# Redesigning a minibinder for a DUF5615 protein

The target is a DUF5615 domain-containing protein from Halobacteria. Its binding site is a mostly helical patch near the end of the sequence shown, where aromatic side chains sit among acidic ones.

Target: MSKLLLDEHVSRICEHVLRDRGFDVSQAKDRFGEYTTDEELLQWCDRNDVVLVSNNARDFELLHRKTDHAGLLIYYDQSLPDDDPEGFARTVEEVFEQYGAEELRDEYVEIDTWYEWLQD

Starting binder: NEKEEKAIISSLLKEAKAIMKKKKGGGAKAKKVPILYKKFKKAKGGELEEIIEELEETIEALQ

The two are predicted to dock like this:
Amino acid sequence: MSKLLLDEHVSRICEHVLRDRGFDVSQAKDRFGEYTTDEELLQWCDRNDVVLVSNNARDFELLHRKTDHAGLLIYYDQSLPDDDPEGFARTVEEVFEQYGAEELRDEYVEIDTWYEWLQD
Amino acid sequence: NEKEEKAIISSLLKEAKAIMKKKKGGGAKAKKVPILYKKFKKAKGGELEEIIEELEETIEALQ
């Protein structure tokens, strides 16, 4: 079962939809303290083979260049998981299917690009 | 001829999508298709021929 860690900004509705599609989903705010750094989150994900989903492109783009990880799925449109949780989840599922589970390690994936292409 | 190039790109993108629907697990090669789609949407004259070449290479690699 593919494992996801969601940034604190991703809604509970989106979390539920992702679980319905077969993902093992956790929210960062449920597992980690308020002061846990982005680097600490990503290091935990690396050790546990968890893919991180976040809107914080700036910080994670920098960390992606410096740190091994199990995969980063980044969305730039902050409203996307709230406005279209089903489409967001479908996009995440397609990324896993197209990459293959082992091929997401150390990859930085722009969810918005995949979402736009799949909708067209 | 820009109009013809756009038609070729649209056809190649449709072909790539069909291949990806049938054959999963392309890995990092598969990501090139959404990237080239985004490039096409933003492309200006002169860029289309390169997009065609990259799409043809990507389709061949996916098969």
């Amino acid at each position: 079962m593919s494992k996801l860690l969601l940034d604190e900004h991703v809604s509970r509705i989106c979390e539920h939809v992702l679980r319905d599609r077969g993902f093992d989903v956790s929210q960062a705010k449920d597992r980690f303290g308020e002061y846990t750094t982005d680097e600490e989150l990503l290091q935990w994900c690396d050790r546990n083979d968890v893919v991180l989903v976040s809107n914080n492109a700036r910080d994670f783009e920098l960390l992606h260049r410096k740190t091994d990880h199990a995969g980063l799925l980044i969305y730039y449109d902050q409203s996307l998981p709230d406005d279209d949780p089903e489409g967001f989840a479908r996009t995440v599922e397609e990324v896993f299917e197209q990459y293959g589970a082992e091929e997401l390690r150390d990859e930085y994936v722009e969810i918005d690009t995949w979402y736009e292409w799949l909708q067209d | 001829n820009e109009k013809e190039e756009k038609a070729i790109i649209s056809s190649l993108l449709k072909e790539a999508k069909a291949i990806m629907k049938k054959k999963k697990g392309g890995g990092a090669k598969a990501k090139k298709v959404p990237i080239l789609y985004k490039k096409f949407k933003k492309a200006k004259g002169g860029e289309l021929e390169e997009i065609i070449e990259e799409l043809e290479e990507t389709i061949e690699a996916l098969q």

The binder has 63 residues, so every higher number below belongs to the target. It meets the site with two helices and their connecting loop. All structures and outcomes here come from computational prediction, not measurement. Each mutant is compared with its parent, the best design so far.

## Gly27→Ala/Lys38→Arg

What this pair does, basically, is reduce predicted binding. Arg38 in helix 2 adds a hydrogen bond to target Thr113, but loop residue 27 loses its backbone bonds to Gln98 and Tyr99, which may outweigh the gain.

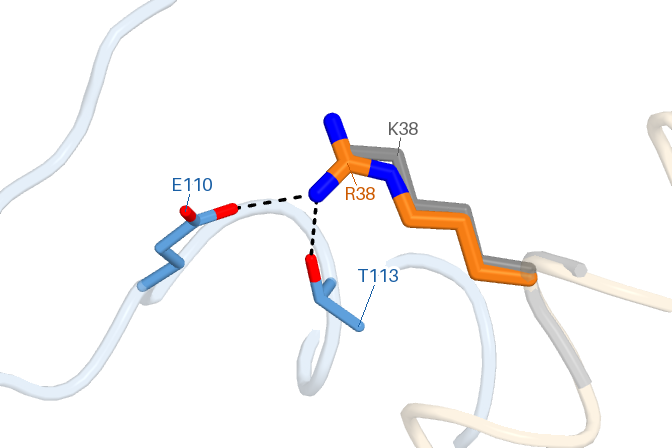
Lys38→Arg by target Glu110 and Thr113, with the old side chain gray, the new orange and target residues blue. In every panel, a dashed line is a polar contact in that particular model; only those that persist from model to model count as bonds in the text.

## Gly26→Glu/Gly27→Ser

These substitutions appear to improve modelled binding and are kept. Both loop positions give up backbone bonds to the target, while binder Lys17 gains contacts with Leu118 and Lys41 pairs with Asp120. The benefit may come from how the whole binder settles.

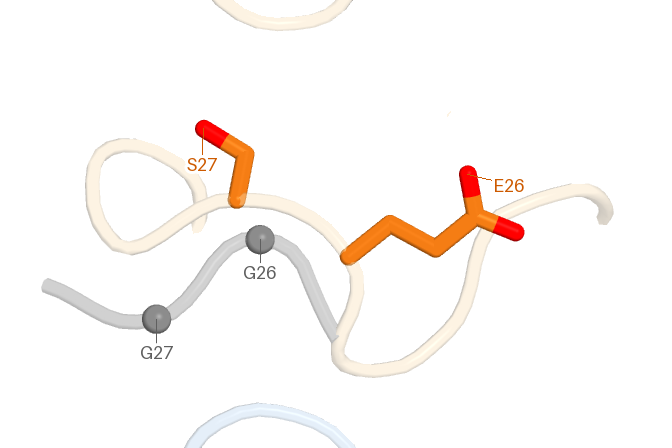
Gly26→Glu/Gly27→Ser, with the old binder overlaid on the new pose and no target residue near enough to draw.

## Ala30→Arg/Lys38→Glu

This helix 2 pair makes predicted binding much weaker, and the binder cannot be placed reliably. Lys38 pairs with target Glu110 in the parent, so glutamate may be repelled, though the bulky Arg30 could also contribute.

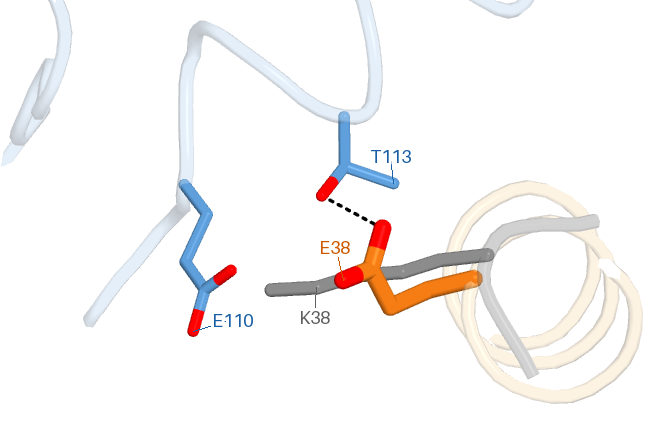
Lys38→Glu by target Glu110 and Thr113.

## Gly25→Asn/Ile35→Asn

As a result of these substitutions, much predicted affinity is lost. Residue 35 still only grazes target Thr113, but residue 25 loses its backbone bond to Glu97 and neighboring contacts rearrange. Glycine may permit a loop shape that suits this surface.

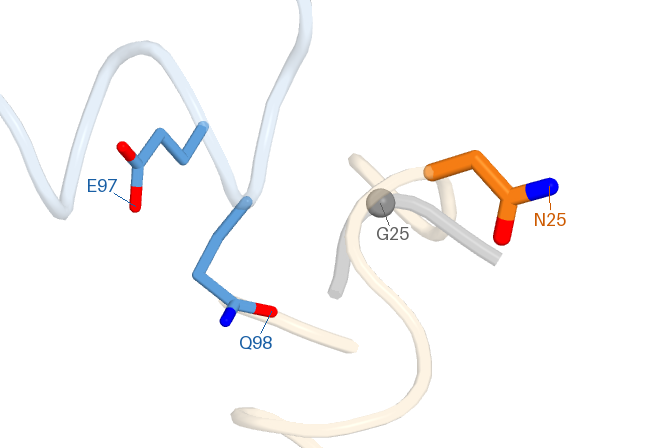
Gly25→Asn by target Glu97 and Gln98.

## Tyr37→Trp

What Tyr37→Trp does is boost predicted binding, giving a new parent. Both helix 2 residues lie against target Glu116, Trp117 and Asp120 and hydrogen-bond to Asp120. The larger ring probably covers the same patch more fully.

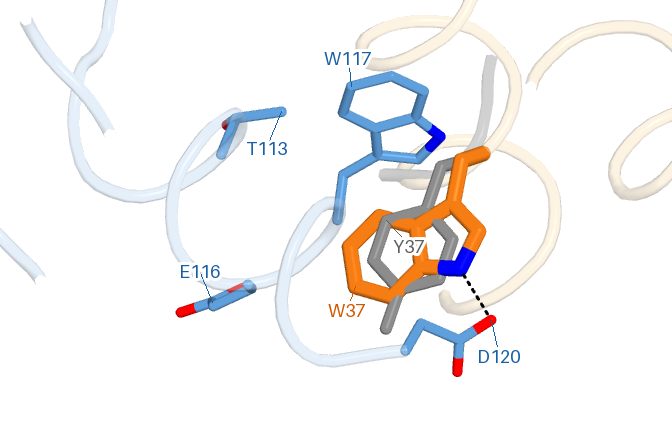
Tyr37→Trp among target Thr113, Glu116, Trp117 and Asp120.

## Lys24→Asn

Lys24→Asn appears to impair modelled binding severely. The loop loses salt bridges to target Glu94 and Glu97, along with this residue's packing, and binder Met20 leaves Trp114. Asparagine seems to offer nothing in exchange.

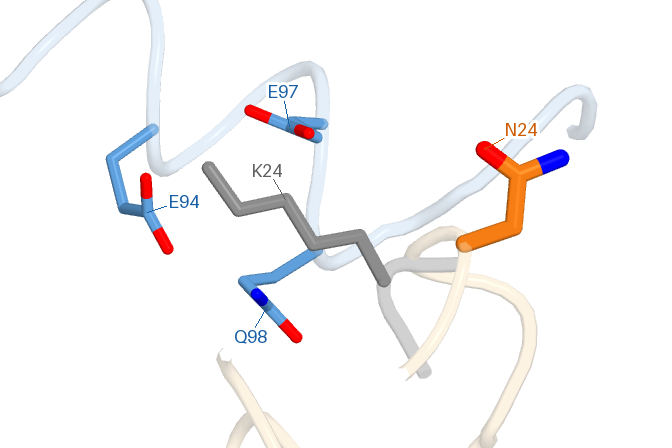
Lys24→Asn by target Glu94, Glu97 and Gln98.

## Lys24→Gly/Ser27→Glu

This pair makes computed binding far weaker, with no dependable bound arrangement. Glycine removes the side chain resting on target Glu97, while Glu27 brings negative charge toward an acidic surface. Either could be responsible.

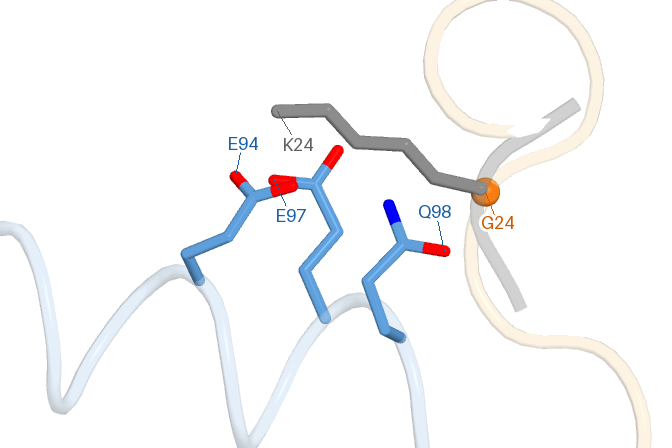
Lys24→Gly by target Glu94, Glu97 and Gln98.

## Lys21→Thr/Pro34→Val

With these substitutions, predicted affinity is lost. Val34 touches target Trp114 and Trp117 as proline does, and Thr21 makes no lasting contact. Elsewhere, some contacts form, but binder Lys17 loses its bond to Leu118 and Lys31 leaves Tyr99, suggesting an indirect cost.

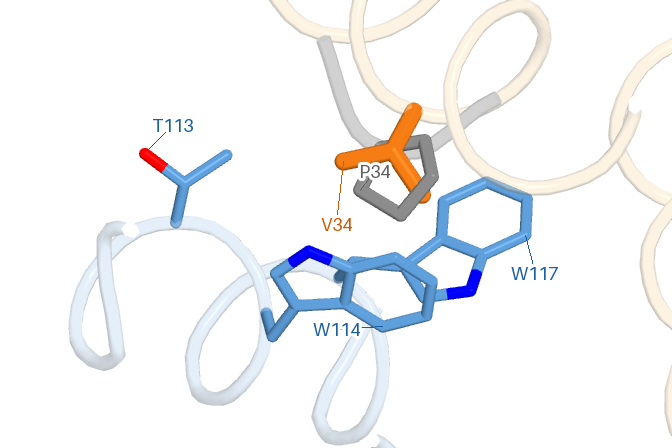
Pro34→Val by target Thr113, Trp114 and Trp117.

## Lys38→Arg

What Lys38→Arg does alone is leave predicted binding about as it was, so the parent stays. It trades a salt bridge with target Glu116 for a hydrogen bond to Thr113, apparently an even exchange.

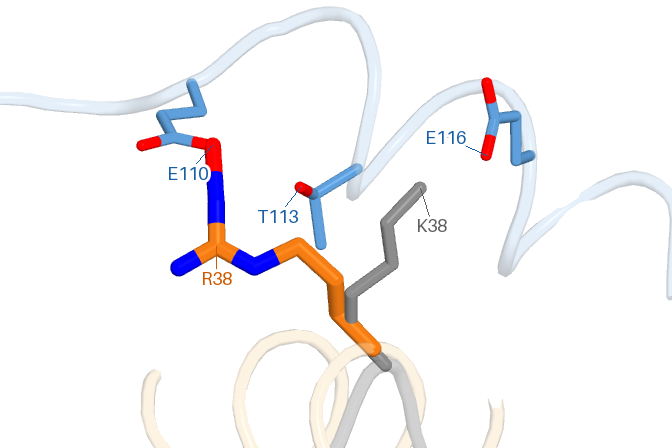
Lys38→Arg by target Glu110, Thr113 and Glu116.

## Lys24→Pro/Lys32→Tyr

This pair appears to improve modelled binding and is carried forward. Pro24 gives up both salt bridges but still rests against target Glu97, while residue 32 makes no lasting contact before or after. Proline may stiffen the loop in a useful shape, although this mutant cannot separate the two effects.

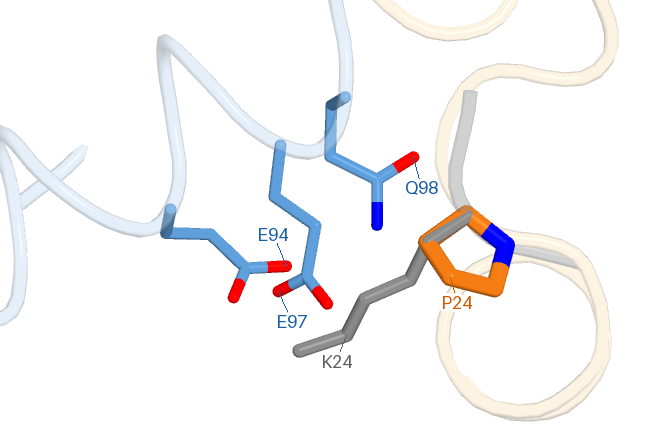
Lys24→Pro by target Glu94, Glu97 and Gln98.

## Pro24→Ser/Gly25→Glu

These loop substitutions make predicted binding much weaker, leaving the binder's placement uncertain. Both parent residues touch target Glu97. Replacing them may reshape the loop and put like charges side by side.

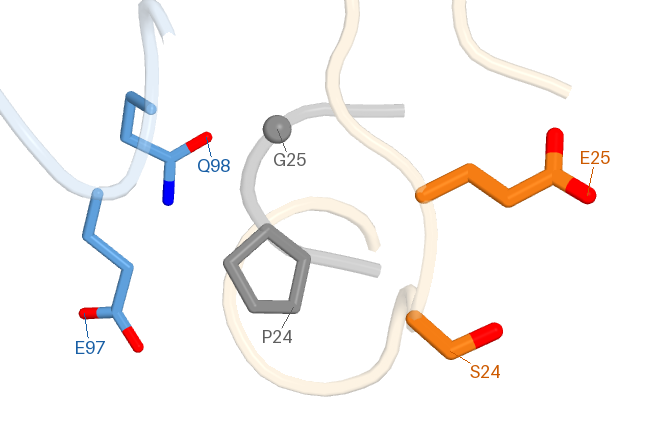
Pro24→Ser/Gly25→Glu overlaid on the parent's pose, by target Glu97 and Gln98.

## Lys17→Phe/Lys38→Leu

As a result of this pair, computed affinity falls sharply, and no convincing complex emerges. In the parent, Lys17 on helix 1 hydrogen-bonds to the target backbone at Trp117, Leu118 and Asp120, and Lys38 pairs with Glu116. Hydrophobic side chains can do neither job.

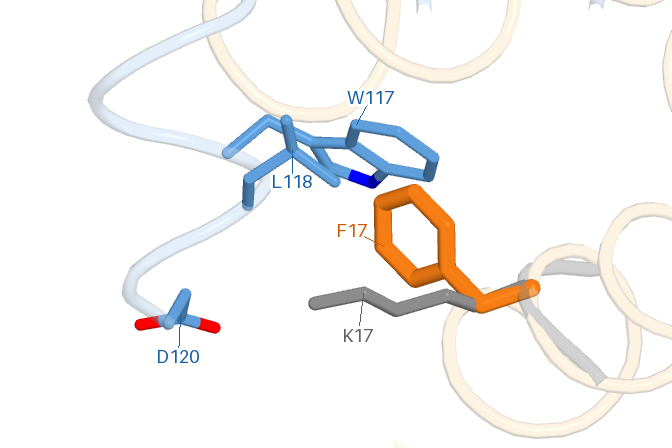
Lys17→Phe overlaid on the parent's pose, by target Trp117, Leu118 and Asp120.

## Pro24→Lys/Lys38→Asn

What these substitutions do is greatly reduce predicted binding. Lys24 recovers its salt bridges to target Glu94 and Glu97, while residue 38 swaps its Glu116 bridge for contact with Thr113. The restored bridges seem unable to offset losing proline, Lys38 or both.

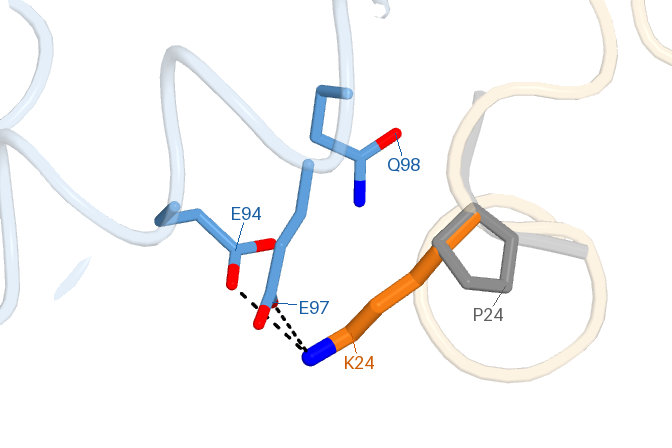
Pro24→Lys by target Glu94, Glu97 and Gln98.

## Lys21→His/Ser27→Thr

This pair appears to impair modelled binding. His21 in helix 1 gains a hydrogen bond to target Glu94, and Thr27 skims Gln98 as serine does. The contacts do not explain the decline.

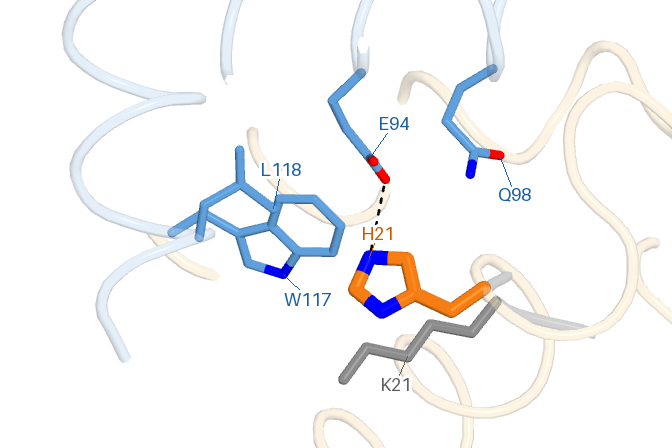
Lys21→His by target Glu94, Gln98, Trp117 and Leu118.

## Lys17→Phe/Val33→Ile

These substitutions make predicted binding far weaker, with no reliable docking. Isoleucine might crowd target Trp117, but both Phe17 mutants fare alike, pointing toward the loss of lysine's hydrogen bonds without isolating it.

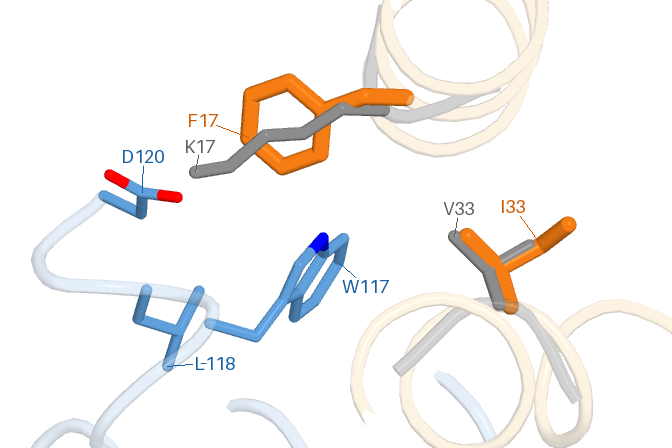
Lys17→Phe/Val33→Ile by target Trp117, Leu118 and Asp120.

## Lys31→Arg/Ile35→Tyr

As a result of this helix 2 pair, predicted affinity is essentially neither gained nor lost, and the parent stays. Arg31 preserves the contacts with target Tyr99 and Glu107. Tyr35 nestles against Glu110, Thr113 and Trp114 and adds hydrogen bonds, so the contacts leave the lack of gain unexplained.

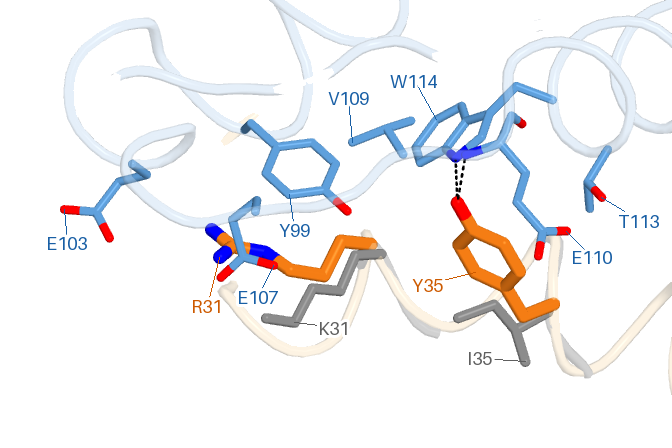
Lys31→Arg/Ile35→Tyr with target residues including Tyr99, Glu107, Glu110 and Trp114.

## Ala18→Pro/Trp37→Tyr

What this pair does is cut predicted binding sharply. Tyr37 keeps the same partners with a smaller ring, and binder Met20 loses target Trp114. Residue 18 has no lasting target contact, but proline there may distort helix 1.

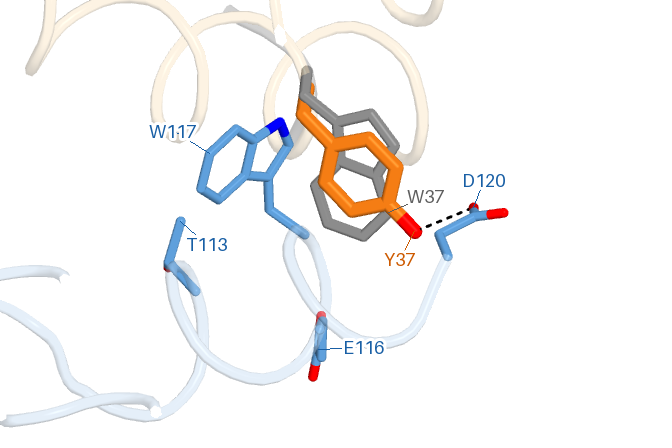
Trp37→Tyr among target Thr113, Glu116, Trp117 and Asp120.

## Ala30→Thr/Trp37→Tyr

These substitutions appear to impair modelled binding greatly. Thr30 presses against target Gln98, while binder Gly25 loses its bond to Glu97 and Met20 loses Trp114. Extra bulk at 30 may displace the loop, compounding the smaller ring at 37.

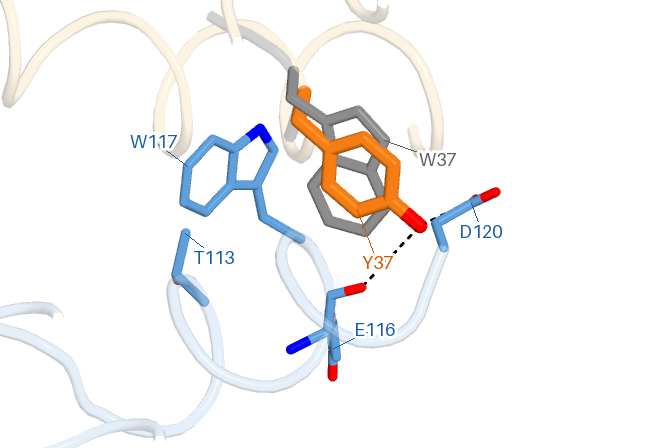
Trp37→Tyr by target Thr113, Glu116, Trp117 and Asp120.

## Lys21→Phe/Gly25→Asn

This pair makes predicted binding weaker. Phe21 gains packing against target Glu94, Trp117 and Leu118, but Asn25 again lacks the backbone bond to Glu97, which may matter more.

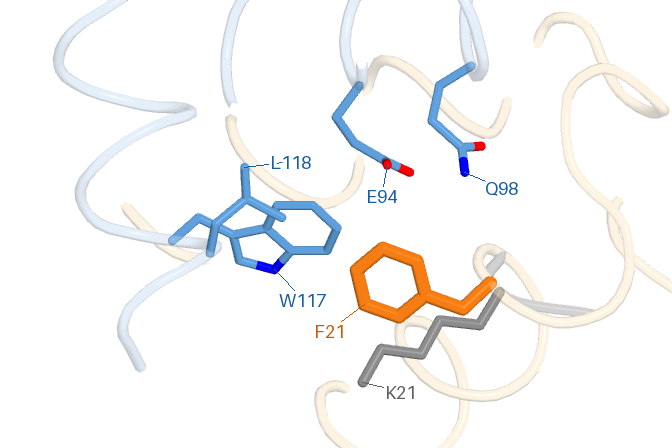
Lys21→Phe by target Glu94, Gln98, Trp117 and Leu118.

## The final design

The best design carries Lys24→Pro/Gly26→Glu/Gly27→Ser/Lys32→Tyr/Tyr37→Trp. It is predicted to bind far better than the starting binder, with a confidently modelled interface.

Final binder: NEKEEKAIISSLLKEAKAIMKKKPGESAKAKYVPILWKKFKKAKGGELEEIIEELEETIEALQ

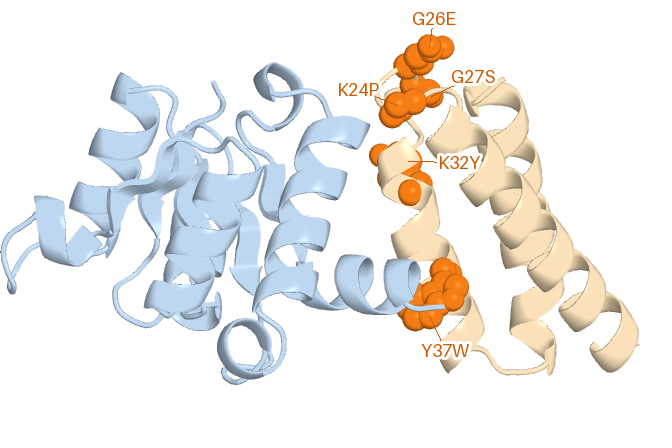
The final complex, with the target pale blue, the binder pale orange and substituted side chains as orange spheres.

## What this target wants

The predictions favor a binder that surrounds target Trp114 and Trp117 with nonpolar side chains, here Met20, Val33 and Pro34. At binder position 37, tryptophan beats tyrosine, the only gain traced to a single substitution.

Around that core, they favor positive side chains: Lys17 for the target backbone, and lysine or arginine at 31 and 38, near the target's glutamates. The preferred loop holds Pro24 and Gly25 against target Glu97, followed by Glu26 and Ser27.

They disfavor asparagine at 24. On the less certain evidence of paired substitutions, they also disfavor phenylalanine at 17, proline at 18, glycine or serine at 24, replacing Lys21 or Gly25, enlarging Ala30 and removing the positive charge at 38. Added contacts alone do not reliably improve predicted binding.